Designing a minibinder for ribosomal protein bS6

The target, small ribosomal subunit protein bS6 from Cyanophyceae: MPRAYETMLIVRPDLSDEPLEQLLSSQEAILRENGVTHVEITNRGKRRFAGFEMKKFKEGLYIQFNYEAEPNAVAAWEKNLRINESVLRHMTLRVG

The starting binder, 79 residues long: MKSKEELEKELEEAKDKIKELHKVVPDSLKDGMMTLVEGIYVAPPERNRRRVEQHTKDFPPEARKQFFKIADARLELSQ

In silico complex, binder last:
Amino acid sequence: MPRAYETMLIVRPDLSDEPLEQLLSSQEAILRENGVTHVEITNRGKRRFAGFEMKKFKEGLYIQFNYEAEPNAVAAWEKNLRINESVLRHMTLRVG
Amino acid sequence: MKSKEELEKELEEAKDKIKELHKVVPDSLKDGMMTLVEGIYVAPPERNRRRVEQHTKDFPPEARKQFFKIADARLELSQ
Repeated sequence: MPRAYETMLIVRPDLSDEPLEQLLSSQEAILRENGVTHVEITNRGKRRFAGFEMKKFKEGLYIQFNYEAEPNAVAAWEKNLRINESVLRHMTLRVG
Repeated sequence: MKSKEELEKELEEAKDKIKELHKVVPDSLKDGMMTLVEGIYVAPPERNRRRVEQHTKDFPPEARKQFFKIADARLELSQ
């Protein structure tokens, strides 16, 4: 049974526009390969970290994904996110 | 009724407490604590209590308490 999710990505701040677009397109493709048909992507901008540095970065680029997916699709995507060197952190909230 | 300055002070105090707790929690929890701090600041604050509930189940009670304080302060500051 699909559920609504919100995933926040913290991405390396040193990506220019083209590598960033390629990263986001590749993540959307992974979601589609796992049965997700509609994804809303919101670029929330660069922000200095509120508490902690991450891999020597003092800021990160915050990208929010809103989507509906089966729980196993979310798990598969998060496994992919853990090995992506451009993604510093991710956090998923089930909203539905 | 708390002022903006009082809320910001409480927020900073709770963040400082989280930084101290981070030093003494098991390594398996450290990344989750770092990520949750950042998520509470960036994501829509109306959902922050749900984020804290979902992501702090394994955290020490003192850390969980501080995260709820941060979530509540962020929401009040957004209103």

Three binder helices meet a site made of target strands and loops. The strands present nonpolar side chains, including Met91 and Leu93, among the charged Glu6, Arg44 and Arg89, while one loop supplies Phe49 through Met54. All structures and effects on binding described here are computed predictions, not laboratory measurements. Each variant makes a single change to the parent, the best design so far, and is compared with it.

1. Q: What happens on changing binder lysine 19 to serine? A: The modelled interface deteriorates. In the parent, Lys19 on helix 1 lies against target Gly51 and Phe52. Serine may be too short to reach this loop, but the variant cannot be placed reliably, so its contacts are unknown.

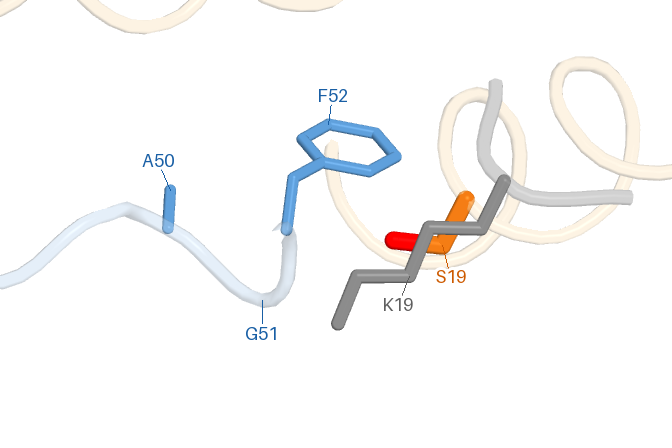
Lysine 19 (gray) to serine (orange), with target Ala50, Gly51 and Phe52 in blue. In every panel, a dashed line is a polar contact in that particular model; only those that persist from model to model count as bonds in the text.

2. Q: How does glutamine 54 to aspartate fare on binder helix 3? A: This change makes the modelled interface deteriorate. Both residues touch target Leu93, but only glutamine hydrogen-bonds to the backbone of target Arg94. Aspartate is shorter and has no side-chain donor, which probably costs it that bond.

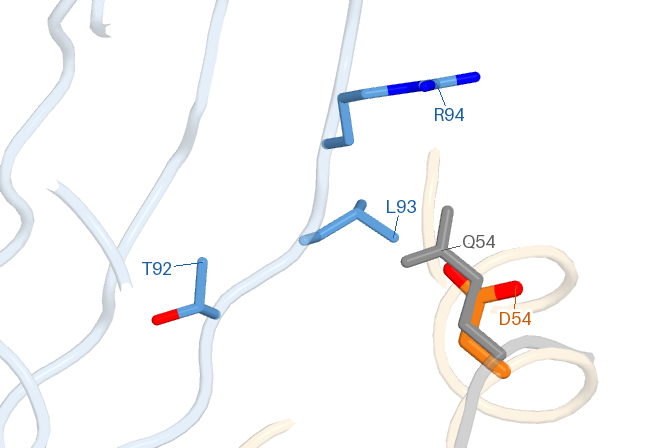
Glutamine 54 to aspartate, with target Thr92, Leu93 and Arg94.

3. Q: What about binder arginine 47 to lysine, on the same helix? A: The modelled interface holds steady, and the parent stays. Lysine, also positive, keeps the salt bridge to target Glu6 and the packing against Leu93 and Val95. Binder Val42 loses contact with target Arg44 at no evident cost.

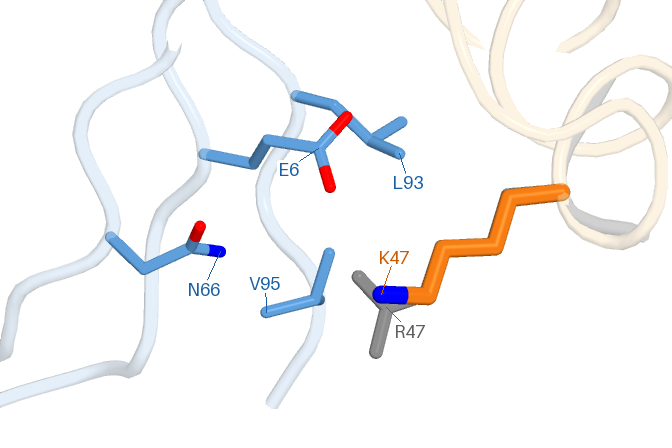
Arginine 47 to lysine, with target Glu6, Leu93 and Val95.

4. Q: What does isoleucine 18 to leucine do on binder helix 1? A: It leaves the modelled interface much the same and is not kept. Ile18 only grazes target Phe52, and leucine makes no consistent target contact, so little seems to be at stake.

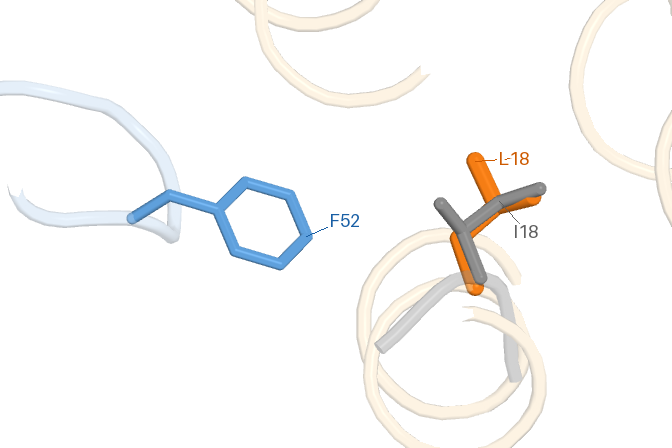
Isoleucine 18 to leucine, with target Phe52.

5. Q: What follows from aspartate 31 to leucine on binder helix 2? A: The modelled interface deteriorates sharply. Asp31 forms a salt bridge with target Arg89, which a nonpolar leucine cannot do. Losing that charge pair is the likely cause, though the variant yields no dependable binding arrangement to inspect.

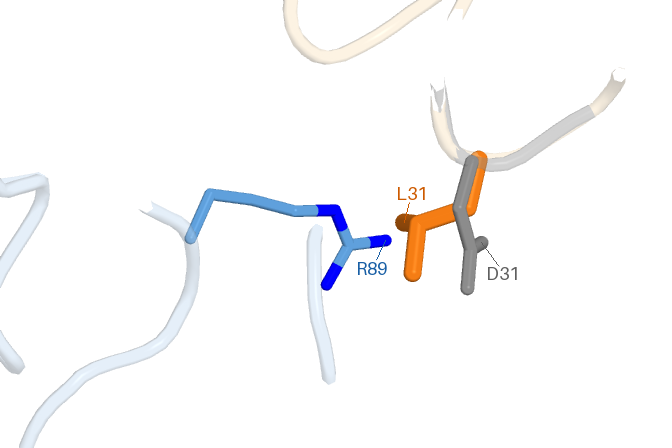
Aspartate 31 to leucine, overlaid on the parent's pose, with target Arg89.

6. Q: How does binder methionine 34 to isoleucine compare? A: The modelled interface is about level, so methionine stays. From helix 2, Met34 reaches target Phe52 and Met54, while the shorter isoleucine touches only Phe52. The contact with Met54 appears dispensable here.

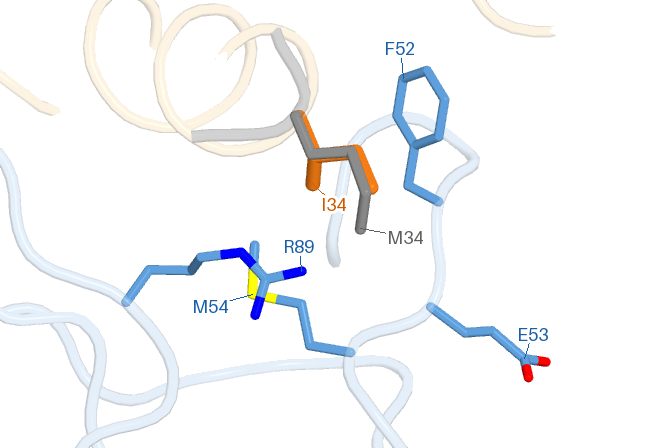
Methionine 34 to isoleucine, with target Phe52 and Met54.

7. Q: What is the effect of arginine 50 to valine on binder helix 3? A: There is little difference in the modelled interface, and the parent stands. Arg50 hydrogen-bonds to the backbone of target Arg94 and Val95 and rests on Val95, whereas valine merely brushes target Leu93. Those hydrogen bonds apparently bring little net benefit.

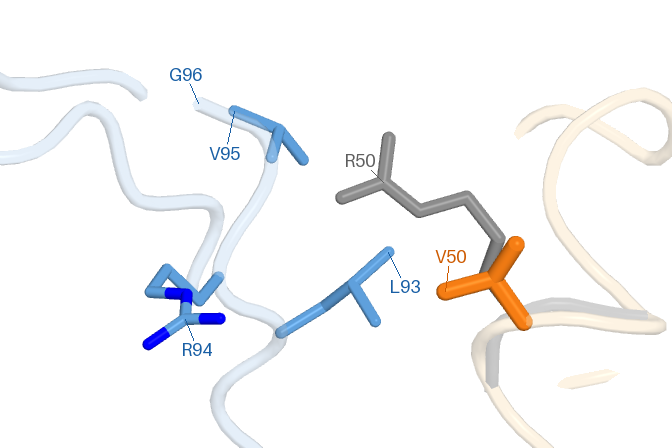
Arginine 50 to valine, with target Leu93, Arg94 and Val95.

8. Q: And histidine 22 to arginine, on binder helix 1? A: Here the modelled interface deteriorates. Both side chains lie against target Phe52, so the contacts do not explain the result. A compact ring may suit that aromatic neighbour better than a flexible, charged chain.

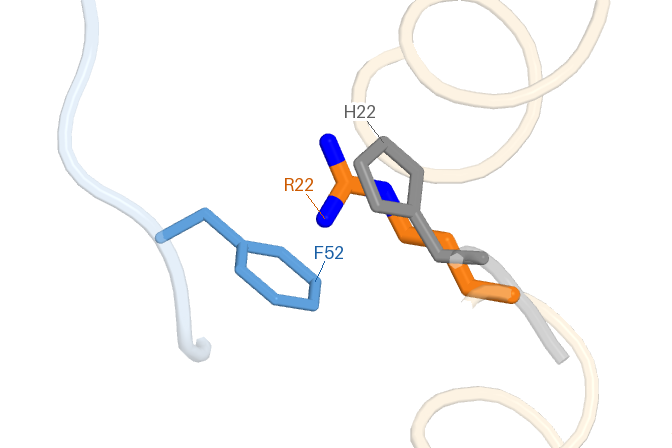
Histidine 22 to arginine, with target Phe52.

9. Q: What happens with binder arginine 50 to leucine? A: The modelled interface improves, and this variant becomes the parent. Leucine gives up arginine's contacts with target Arg94 and Val95 and settles against target Leu93. Being longer than valine, it plausibly completes a hydrophobic contact that valine could only begin.

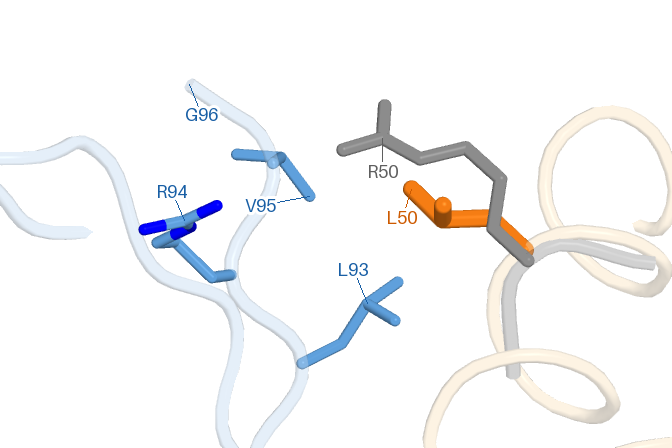
Arginine 50 to leucine, with target Leu93, Arg94 and Val95.

10. Q: How does valine 37 to phenylalanine fare on binder helix 2? A: The modelled interface improves greatly, and the change is carried forward. Valine touches only target Phe52, while the new ring spreads over Ala50, Gly51 and Phe52. Broader cover of this loop probably explains the gain, although other contacts shift too: binder Glu38, for example, leaves target Ile10 and meets Phe52.

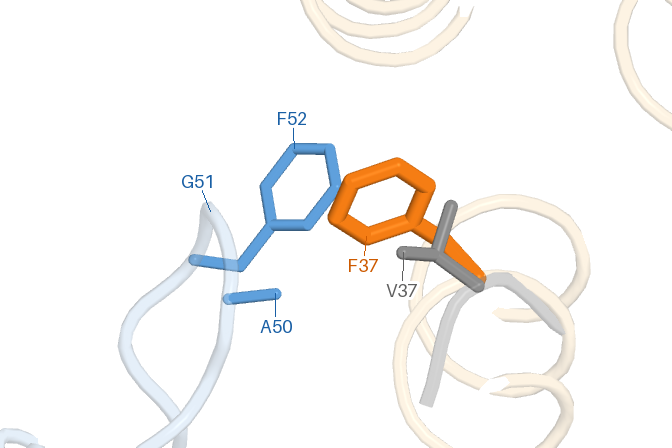
Valine 37 to phenylalanine, with target Ala50, Gly51 and Phe52.

11. Q: What about binder threonine 35 to histidine, on the same helix? A: The modelled interface deteriorates markedly. Histidine keeps threonine's contact with target Arg89 and adds Met91, but binder Lys15 stops packing against target Ala50, and binder Glu38 loses its backbone hydrogen bond to target Tyr62. The bulkier ring may push the binder out of position.

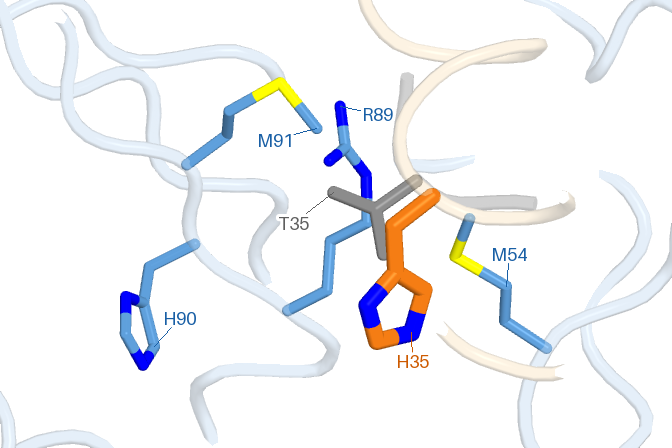
Threonine 35 to histidine, with target Arg89 and Met91.

12. Q: What does glycine 39 to isoleucine do on binder helix 2? A: It improves the modelled interface, giving a new parent. Glycine, lacking a side chain, scarcely reaches target Tyr62 and Met91. Isoleucine nestles against target Met8, Ile10 and Met91, probably filling a hydrophobic gap over the strands. Binder Thr35 also gains a hydrogen bond to target Arg89 and contact with Met91.

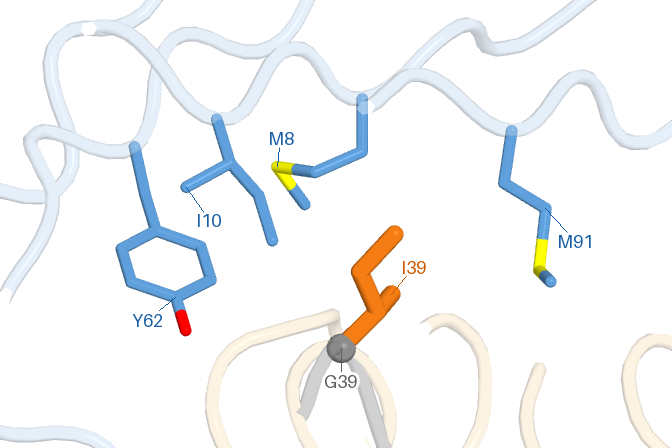
Glycine 39 to isoleucine, with target Met8, Ile10, Tyr62 and Met91.

13. Q: How does binder glycine 32 to threonine compare? A: The modelled interface is essentially unchanged, and glycine stays. At this helix 2 position either residue only skims target Met91, so the added side chain seems to find nothing to fill.

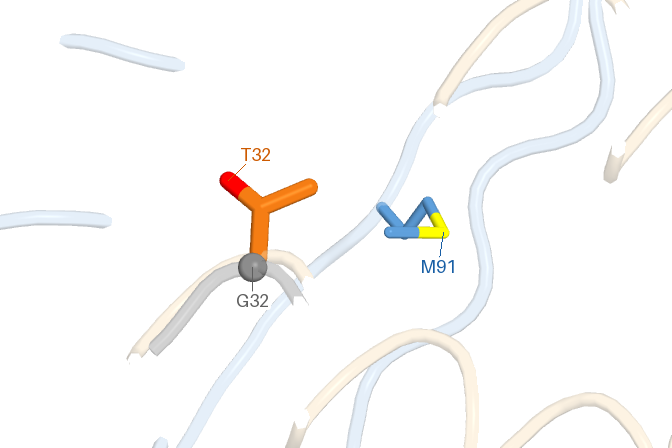
Glycine 32 to threonine, with target Met91.

14. Q: What follows from glutamate 38 to methionine on binder helix 2? A: The modelled interface comes out about even, so the parent remains. Glutamate hydrogen-bonds to the backbone of target Ala50, Gly51 and Phe52. Methionine loses these bonds, keeps the packing against target Phe49, Phe52 and Met54, and adds Ile10. Nonpolar contact may offset the lost polar bonds.

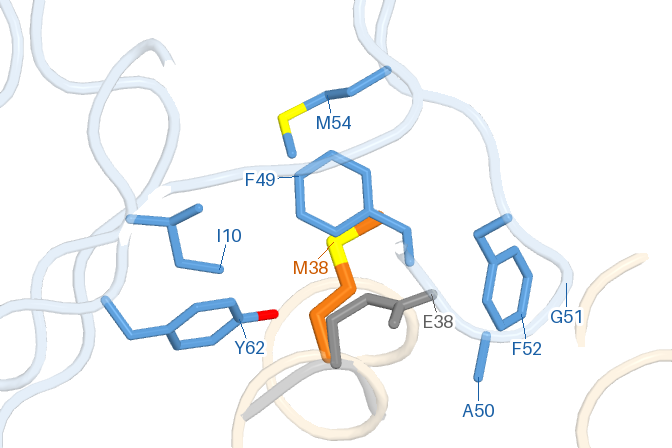
Glutamate 38 to methionine, with target Ile10, Phe49 through Phe52, and Met54.

15. Q: And histidine 55 to glutamine, on binder helix 3? A: The modelled interface hardly differs, and histidine is retained. Both residues rest on target Met91 and hydrogen-bond to the backbone of Thr92, suggesting that an amide can do the ring's job.

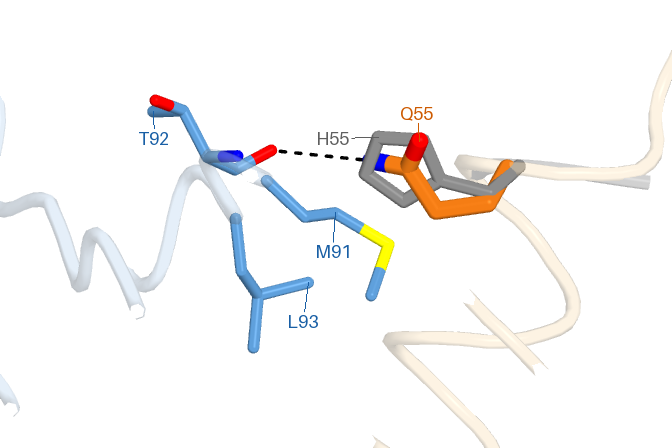
Histidine 55 to glutamine, with target Met91 and Thr92.

16. Q: What is the effect of binder arginine 47 to asparagine? A: The modelled interface stays comparable, and the change is dropped. Neutral asparagine still touches target Leu93 but loses Val95 and the salt bridge to Glu6. Binder Arg51 also pairs with target Glu6, which may cushion the loss.

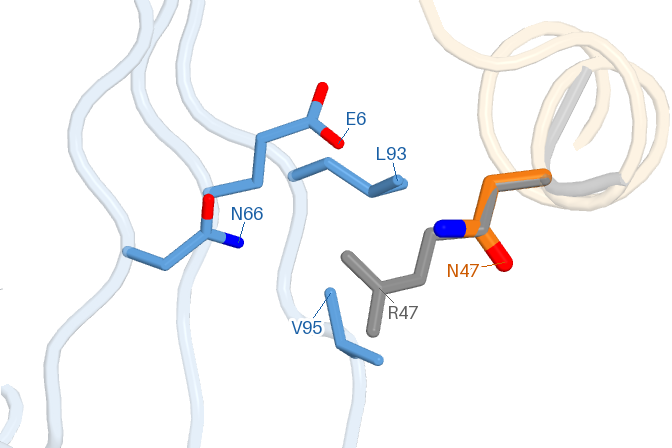
Arginine 47 to asparagine, with target Glu6, Leu93 and Val95.

17. Q: What happens with tyrosine 41 to leucine on binder helix 2? A: The modelled interface improves, and the variant takes over as parent. Tyrosine lies against target Ala50, which leucine only grazes, and binder Lys19 now hydrogen-bonds to the Ala50 backbone. The smaller residue may make room for that bond, but binder Thr35 and Glu38 lose contacts, so the explanation is uncertain.

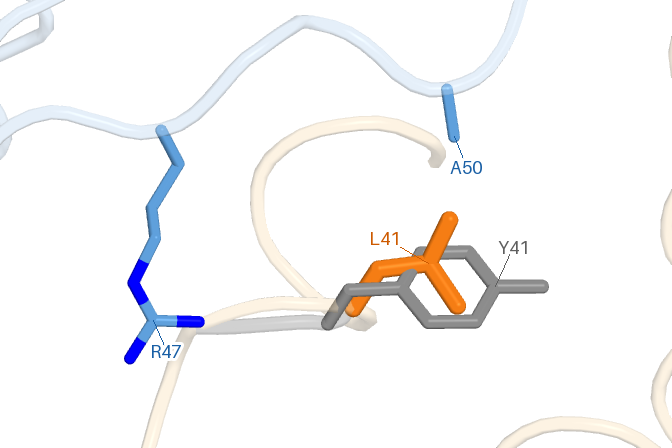
Tyrosine 41 to leucine, with target Arg47 and Ala50.

18. Q: How does binder isoleucine 39 to lysine fare? A: The modelled interface deteriorates severely. Lysine gains a salt bridge to target Glu6 and a hydrogen bond to the Met91 backbone, but no longer touches Ile10. The backbone bond from binder Glu38 to target Tyr62 also goes. Burying a charge among nonpolar side chains probably costs more than the new bonds repay.

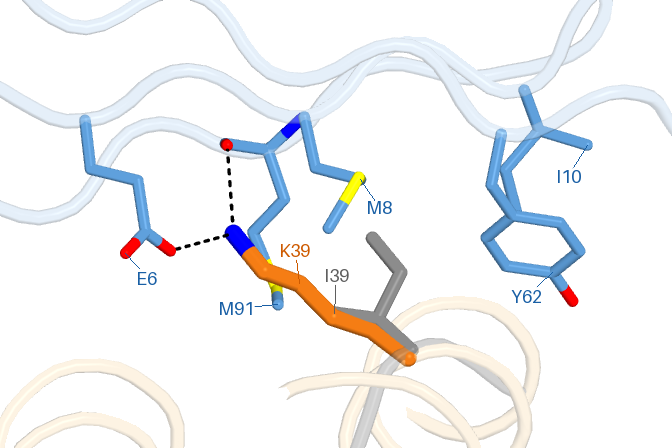
Isoleucine 39 to lysine, with target Glu6, Met8, Ile10 and Met91.

19. Q: What about binder arginine 47 to isoleucine? A: The modelled interface is much as before, and the parent stays. Isoleucine keeps the contact with target Leu93 while giving up Glu6 and Val95. As with asparagine, this suggests that the position does not need a charge.

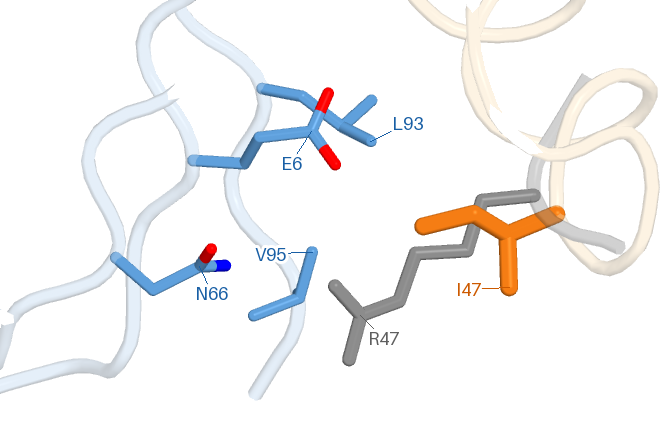
Arginine 47 to isoleucine, with target Glu6, Leu93 and Val95.

The best design overall is variant 17, which combines valine 37 to phenylalanine, glycine 39 to isoleucine, tyrosine 41 to leucine and arginine 50 to leucine. Its modelled interface is confidently predicted and greatly improved over the start.

Its sequence: MKSKEELEKELEEAKDKIKELHKVVPDSLKDGMMTLFEIILVAPPERNRLRVEQHTKDFPPEARKQFFKIADARLELSQ

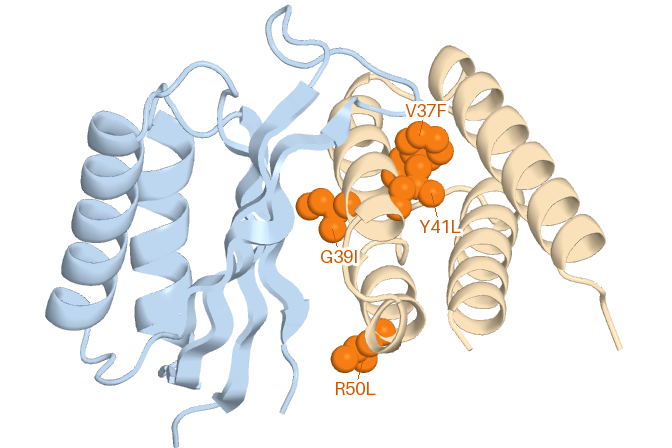
The final complex, with the target pale blue, the binder pale orange and side chains that differ from the start as orange spheres.

Against this target, the predictions favor nonpolar side chains sized to their surroundings: an aromatic ring at binder position 37 over the target's Phe52 loop, isoleucine at 39 against target Met8, Ile10 and Met91, and leucine at 50 on target Leu93. At binder position 41 they prefer leucine to the larger tyrosine.

They also favor keeping binder Asp31 paired with target Arg89, binder Gln54 bonded to the target backbone, and binder Lys19 and His22 along the target loop. Binder position 47 tolerates charged, polar and nonpolar residues, 38 takes glutamate or methionine, and 55 takes histidine or glutamine. The binder choices predicted to do most harm are leucine in place of the acid at 31, a bulky histidine at 35 and a charged lysine at 39. Serine at 19, arginine at 22 and aspartate at 54 are also disfavored.